# Mutating a nanobody against an MpsC domain protein

The target was a Na+-translocating membrane potential-generating system MpsC domain-containing protein from Pleurocapsales, possibly just one domain of it.

Target sequence: MNKKVIRTKEIENLLSQKIRDAYQDRLEHKLDKVSYKLFDHTLVVMLEGITTSPEKVLRNNDRIYLANQVREVIDNVMQSQIQEIIEEVFDIKVVDFLSDTTIDNNLTGAIAIFEFKPNSI

Starting nanobody (VHH): QVQLVESGGGLVQPGGSLRLSCAASRSFSPFQTDGWYRQAPGKERESVASHVTPNYTEYADSVKGRFTISRDNAKNTVYLQMNSLKPEDTAVYYCTTVDYGTDEESWGQGTQVTVSS

Folding the sequences together gives this model.
Amino acid sequence: MNKKVIRTKEIENLLSQKIRDAYQDRLEHKLDKVSYKLFDHTLVVMLEGITTSPEKVLRNNDRIYLANQVREVIDNVMQSQIQEIIEEVFDIKVVDFLSDTTIDNNLTGAIAIFEFKPNSI
Amino acid sequence: QVQLVESGGGLVQPGGSLRLSCAASRSFSPFQTDGWYRQAPGKERESVASHVTPNYTEYADSVKGRFTISRDNAKNTVYLQMNSLKPEDTAVYYCTTVDYGTDEESWGQGTQVTVSS
Repeated sequence: MNKKVIRTKEIENLLSQKIRDAYQDRLEHKLDKVSYKLFDHTLVVMLEGITTSPEKVLRNNDRIYLANQVREVIDNVMQSQIQEIIEEVFDIKVVDFLSDTTIDNNLTGAIAIFEFKPNSI
Repeated sequence: QVQLVESGGGLVQPGGSLRLSCAASRSFSPFQTDGWYRQAPGKERESVASHVTPNYTEYADSVKGRFTISRDNAKNTVYLQMNSLKPEDTAVYYCTTVDYGTDEESWGQGTQVTVSS
């Protein structure tokens, strides 16, 4: 076996394509990086570069409270989109989805917990 | 460790068809990719067709429109339907799987496909 099978990277490329498209379509924003880790029935997603240009304008002009309100709306909308994308790509229901954003680190972290079904033998 | 056994290879004339089967020793998980690679003598192994996930497939450009990958989860079997075969499709075809969470990969021993006039 001379080369690693690249199919796991293809799963992440597919997820990234759809998530980046969602940020572009909804926010006209380009993410810096999206990273993934699956363990058991849990997918961790890390999105880097989530602060949008309007948010930067607000923060740079000392409108921090307004910028935070904008962030809360963005996170709520994008959480729904990311969950739908994950469910679509894996074809498994996500029973819990948790996310939060650390603005100082320009990072959104998300955890998708997949519905576990006993083996359908 | 999943075991994979390919079958369905053989000799066929150009323009003919073959269907390859890959029987797995246990059920495919939804986090598991599967697919087909091929290797012709003296050439590097190349990806032919794969399920990236159960709902998403990829094909090499050289086989698009001619080959179809499918899966029967009840039989733990992956298929490759090969139509309009060309001499350049001659190779040993390998079934593979990779588990996304663990990066465990499995390969069959391969089945020979020969397309000649």

The site combined helices bearing R7, I11, V89 and F90 with strand residues L38 and F114 and nearby loops. Numbering runs sequentially along each chain, without an antibody scheme, and mutations always refer to the binder. All structures and outcomes were computed from models of the interface, not measured.

## 1. Positions 31, 34 and 98

Changing F to N at position 31, D to E at 34 and V to Y at 98 sharply reduced predicted binding. No reliable pose emerged. Binder F31 had nestled against target L38, F90, I92 and F114, a hydrophobic patch that probably suited asparagine poorly, though the other mutations may have contributed.

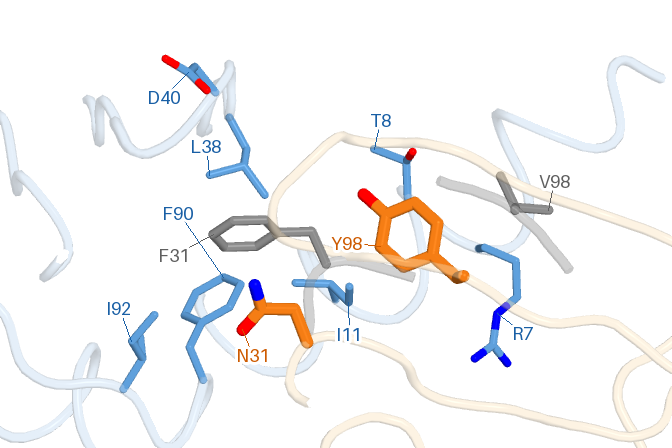
V to Y at 98 and F to N at 31 near target R7, L38, F90 and I92, with old side chains gray, new ones orange and target residues blue. Dashes in these pictures mark polar contacts in a single prediction; some don't hold up in repeat predictions, and the text doesn't count them.

## 2. Positions 33, 103 and 105

With T to P at position 33, D to I at 103 and E to Y at 105, predicted affinity was far lower. The binding geometry became uncertain. Binder T33 had rested on target R7 and I11, and proline might have distorted CDR1 there.

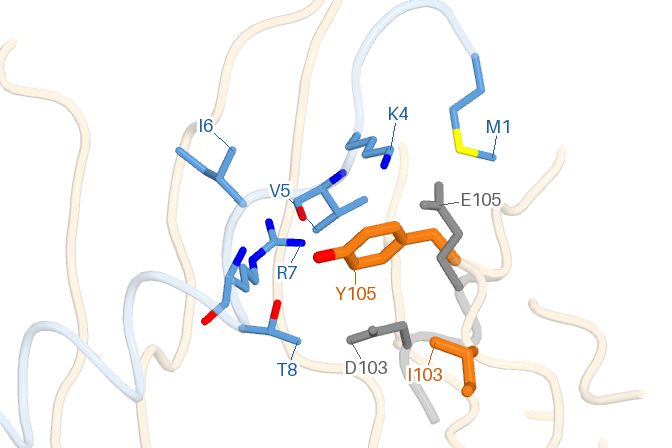
E to Y at 105 and D to I at 103, overlaid on the earlier pose near target K4, V5 and T8.

## 3. Position 100

Y to K at position 100 underperformed heavily in silico and left no dependable pose. This CDR3 tyrosine had touched target T8, I11, L38 and F90 and hydrogen-bonded to E12. A flexible, charged lysine was probably a poor substitute for a ring in such largely nonpolar surroundings.

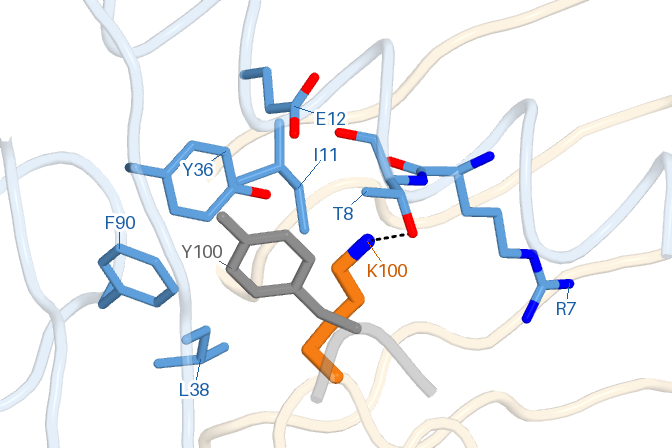
Y to K at 100 beside target I11, E12, L38 and F90.

## 4. Positions 35, 50 and 100

G to Q at position 35, S to P at 50 and Y to F at 100 greatly reduced predicted binding. The complex could not be modelled with confidence. Phenylalanine lacked the hydroxyl to bond with target E12, but added bulk or proline near target R7 could equally have been responsible.

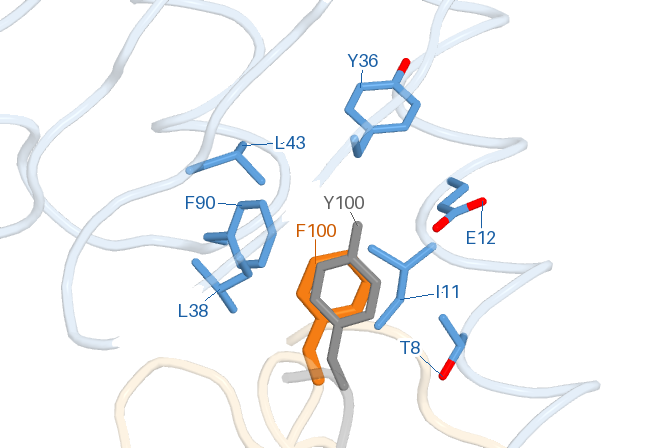
Y to F at 100 among target I11, E12, L38 and F90.

## 5. Positions 33, 35 and 105

After T to K at position 33, G to F at 35 and E to Q at 105, predicted affinity was lower. The pose was again unresolved. Binder positions 33 and 35 had bordered target R7, so charge repulsion and crowding were both plausible.

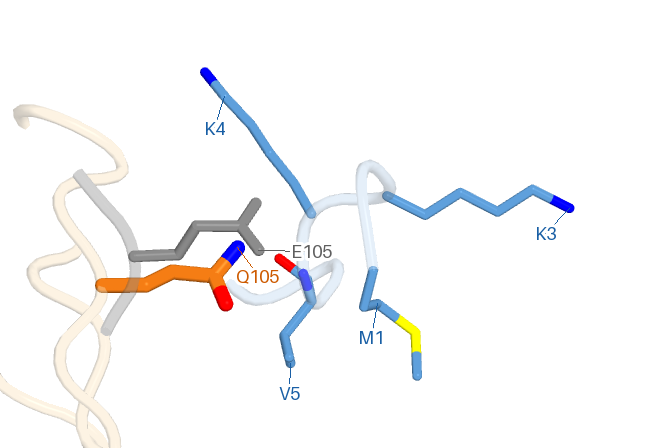
E to Q at 105 near target K3, K4 and V5.

## 6. Position 50

S to Q at position 50 left predicted binding essentially unchanged. The CDR2 glutamine lost serine's contact with target R7, as did binder framework residue Y37, suggesting that these contacts mattered little. The starting nanobody remained the best design so far.

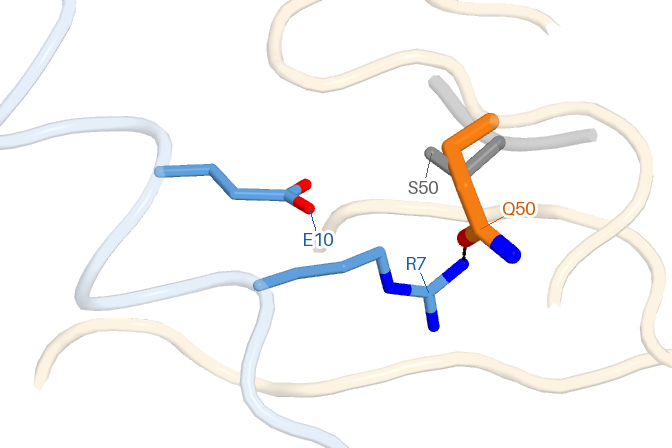
S to Q at 50 near target R7 and E10.

## 7. Positions 55, 56 and 96

A variant with N to G at position 55, Y to I at 56 and T to V at 96 underperformed in silico. In CDR2, Y56 had lain against target L14 and V89 and hydrogen-bonded to K18 and E88, whereas isoleucine only grazed L14. Glycine gave up target D91, and valine lost the hydrogen bond to target R7. Any of these losses could have mattered.

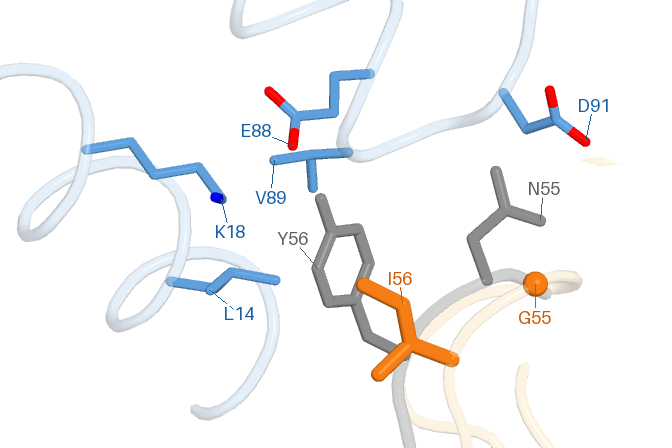
Y to I at 56 and N to G at 55 near target L14, K18, E88 and D91.

## 8. Positions 58, 98 and 105

E to S at position 58, V to L at 98 and E to D at 105 improved predicted binding. Serine removed a negative charge close to target E10. In CDR3, L98 and D105 met target K4 and R7 where their predecessors had touched V5, and D105 formed a salt bridge with R7. Better charge matching probably helped, though no mutation was isolated. All were carried forward.

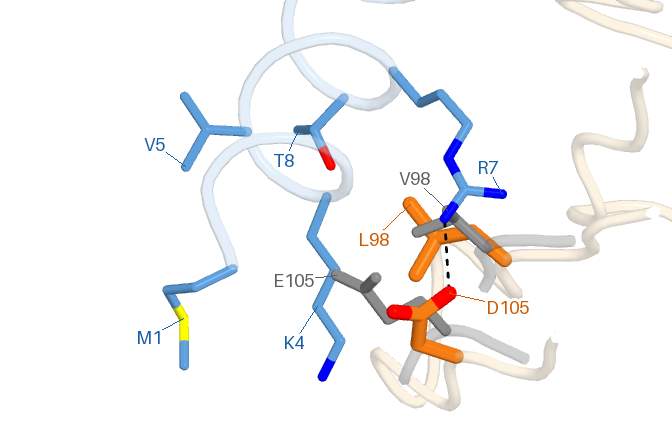
V to L at 98 and E to D at 105 near target K4, V5 and R7.

## 9. Position 33

T to Y at position 33 gave higher predicted affinity. Threonine had by now only brushed target R7 and I11, while tyrosine lay against R7, plausibly because an aromatic face suits arginine's flat, charged end. Binder D103 also gained a salt bridge with target K4, and binder Y100 lost its contact with E12. This became the best design so far.

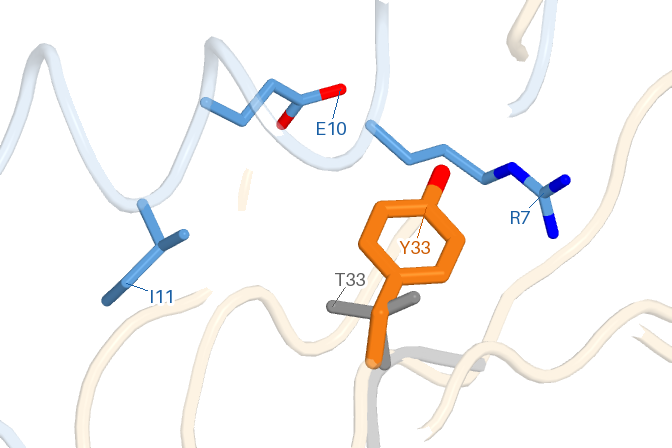
T to Y at 33 beside target R7, E10 and I11.

## 10. Positions 31, 33 and 55

Predicted affinity was much lower with F to W at position 31, Y to W at 33 and N to Y at 55. Binder W31 lost target L38 and F90, perhaps being too large to settle into that patch. Binder W33 added contact with target I11, but Y55 lost asparagine's hydrogen bond to the target E88 backbone.

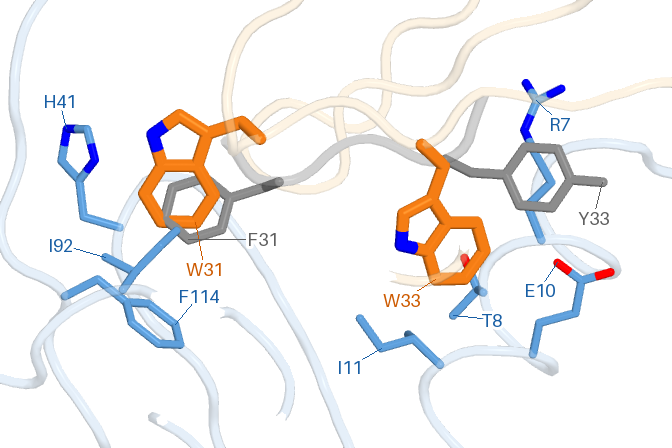
F to W at 31 and Y to W at 33 near target R7, I11, H41 and F114.

## 11. Positions 31, 52 and 103

F to L at position 31, V to I at 52 and D to H at 103 outperformed the best design so far in silico. Leucine kept target H41, F90, I92 and F114 but not L38, and isoleucine retained valine's contacts with target E10 and I11. Histidine traded the salt bridge with target K4 for a hydrogen bond to the L38 backbone. Binder T53 also reached target F90. The fit may have been snugger overall, and the mutations were kept together.

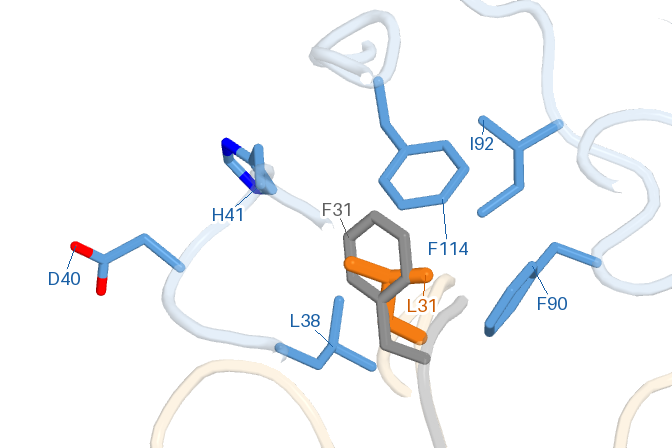
F to L at 31 among target H41, F90, I92 and F114.

## 12. Positions 31, 56 and 98

L to F at position 31, Y to F at 56 and L to G at 98 strongly reduced predicted binding. Binder F56 kept its packing but could not hydrogen-bond to target K18 and E88. Glycine abandoned target K4 and R7, and CDR3 lost its bonds to the target backbone at L38 and D40. Since F31 had served in earlier designs, the other mutations seemed likelier causes.

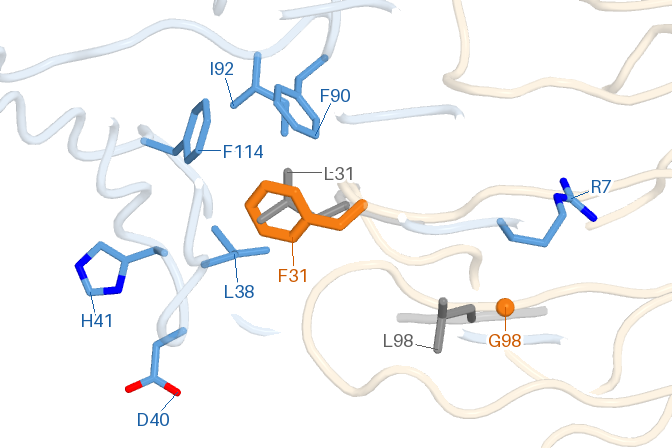
L to F at 31 and L to G at 98 near target R7, L38 and F90.

## 13. Positions 31, 53 and 98

With L to Y at position 31, T to W at 53 and L to Q at 98, the nanobody underperformed by a wide margin in silico. No trustworthy pose was found. Binder T53 had hydrogen-bonded to the target V89 backbone, where tryptophan may not have fitted, and both leucines gave way to more polar residues.

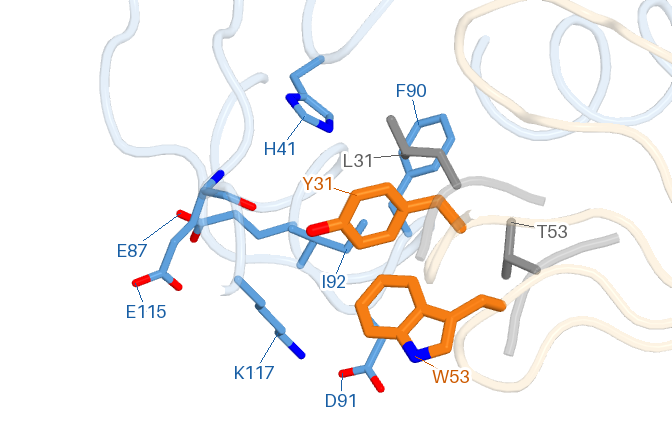
L to Y at 31 and T to W at 53, overlaid on the earlier pose near target H41, F90 and I92.

## 14. Position 29

Predicted binding was about the same after S to T at position 29. Neither CDR1 residue made lasting contact with the target, and the mutation was not kept.

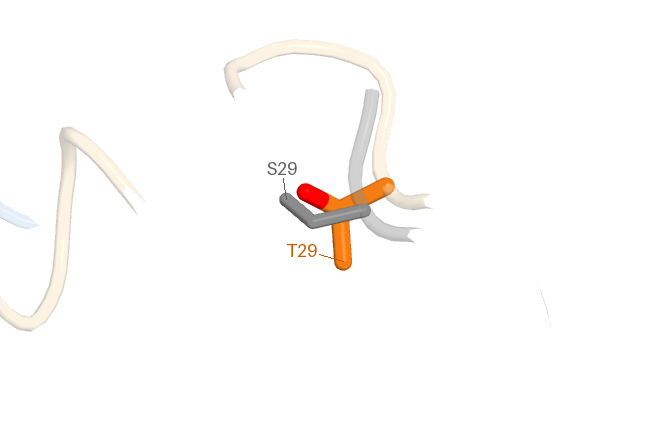
S to T at 29, with no target residue close enough to draw.

## 15. Position 55

N to R at position 55 left predicted affinity roughly level. Arginine replaced a hydrogen bond to the target E88 backbone with salt bridges to E88 and D91. Surface salt bridges often barely repay the cost of displacing water, which may explain the tie. Asparagine stayed.

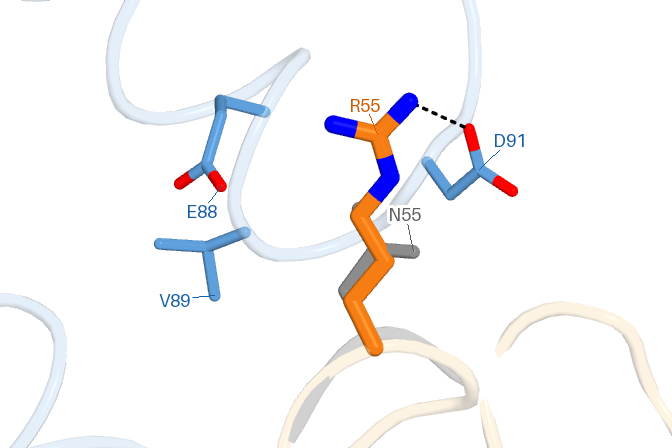
N to R at 55 beside target E88, V89 and D91.

## 16. Positions 52, 53 and 105

I to H at position 52, T to I at 53 and D to A at 105 lowered predicted affinity drastically. The model gave no settled pose. Isoleucine lacked threonine's hydroxyl for the target V89 backbone, alanine could not pair with target R7, and histidine brought polarity beside target I11. Their separate effects were unknown.

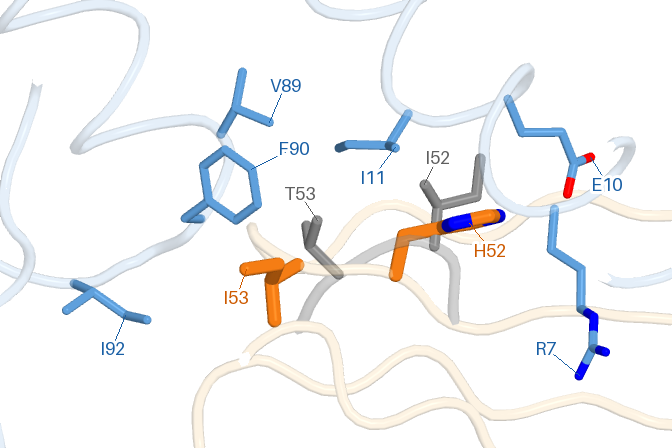
I to H at 52 and T to I at 53, overlaid on the earlier pose near target E10, I11 and V89.

## 17. Positions 33, 34 and 103

Y to N at position 33, D to L at 34 and H to L at 103 left predicted binding broadly unchanged. Binder N33 still touched target R7 and added a hydrogen bond to E10, while position 34 stayed off the interface. CDR3 lost its bonds to the target backbone at L38 and D40. Gains and losses may have cancelled, and nothing was carried forward.

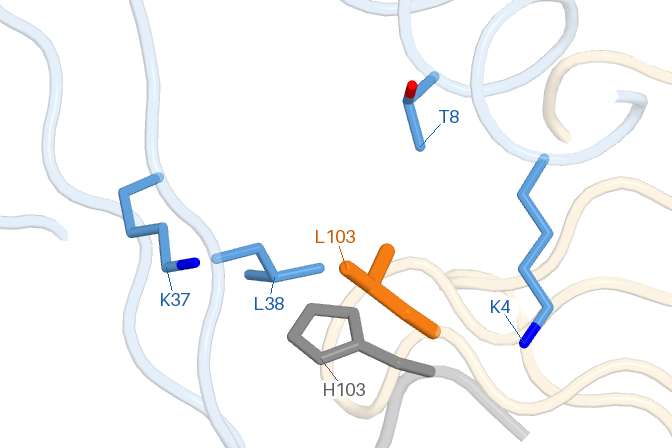
H to L at 103 near target K4, T8 and L38.

## 18. Positions 33, 101 and 103

Y to R at position 33, G to R at 101 and H to G at 103 severely reduced predicted binding. Binder R33 paired with target E10 but put positive charge beside R7. Binder R101 touched target L38 and D40, yet the bonds to their backbones disappeared. Trial 17 had tolerated that loss, so repulsion or altered loop shape may have mattered more.

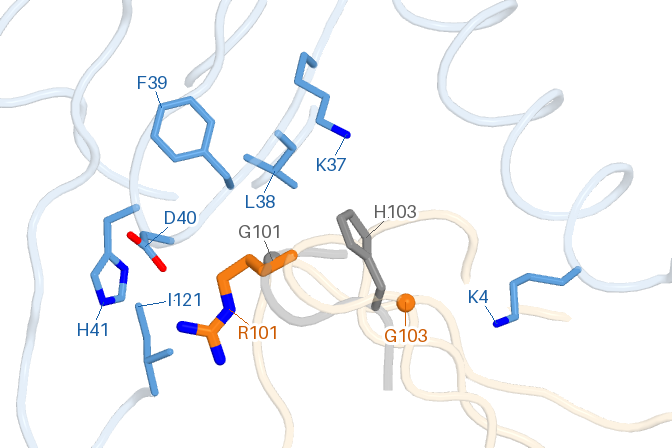
G to R at 101 and H to G at 103 near target K4, L38 and D40.

## 19. Positions 98, 100 and 101

Following L to K at position 98, Y to H at 100 and G to P at 101, predicted affinity was far lower. No convincing pose remained. Lysine would have faced positively charged target K4 and R7, histidine offered less surface to I11 and L38, and proline had no backbone NH to offer D40.

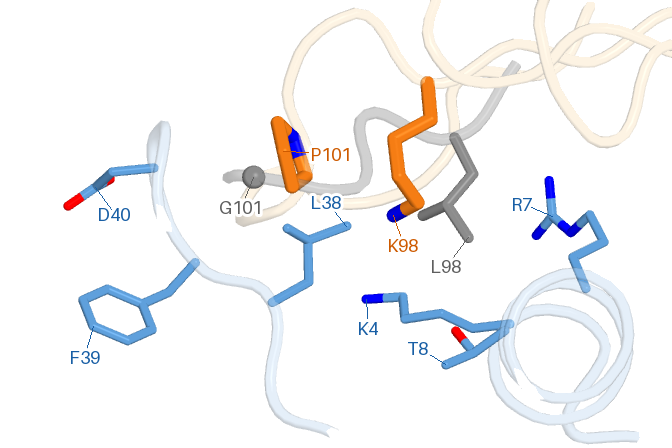
G to P at 101 and L to K at 98, overlaid on the earlier pose near target K4, R7 and D40.

## The resulting design and what the target wants

The best design overall came from trial 11 and included the mutations from trials 8 and 9. Its predicted binding was far better than the starting nanobody's, with a confidently modelled interface.

Final sequence: QVQLVESGGGLVQPGGSLRLSCAASRSFSPLQYDGWYRQAPGKERESVASHITPNYTSYADSVKGRFTISRDNAKNTVYLQMNSLKPEDTAVYYCTTLDYGTHEDSWGQGTQVTVSS

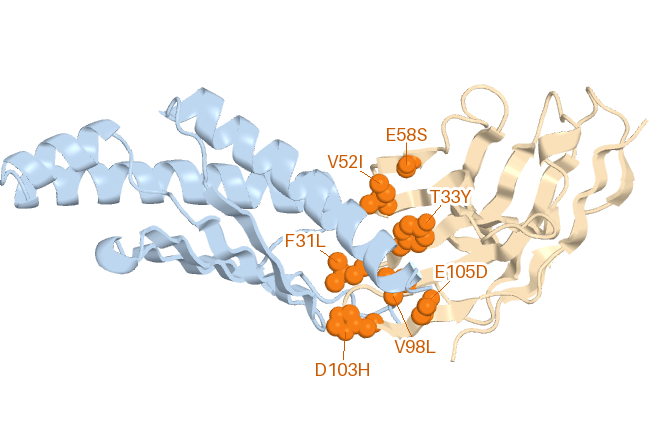
The final complex, with the target pale blue, the binder pale orange and side chains that differ from the start as orange spheres.

The predictions favored leucine or phenylalanine at binder position 31, against target F90, I92 and F114, and tyrosine at 100, against I11 and L38. Around target K4 and R7, they favored binder Y33, L98 and D105, although asparagine at 33 was tolerated alongside other mutations.

In CDR2, the preferred combination was an aliphatic residue at 52, threonine at 53 for the target V89 backbone, and tyrosine at 56 for target K18 and E88. Binder G101 and H103 bonded to the target backbone, while positions 29, 50 and 55 accepted the single substitutions tried.

The predictions argued against lysine at 100 and, less directly, against positive charge near target R7, negative charge near target E10, prolines at the interface, and polar or oversized residues at 31. Most of these preferences came from combined mutations and remained inferences.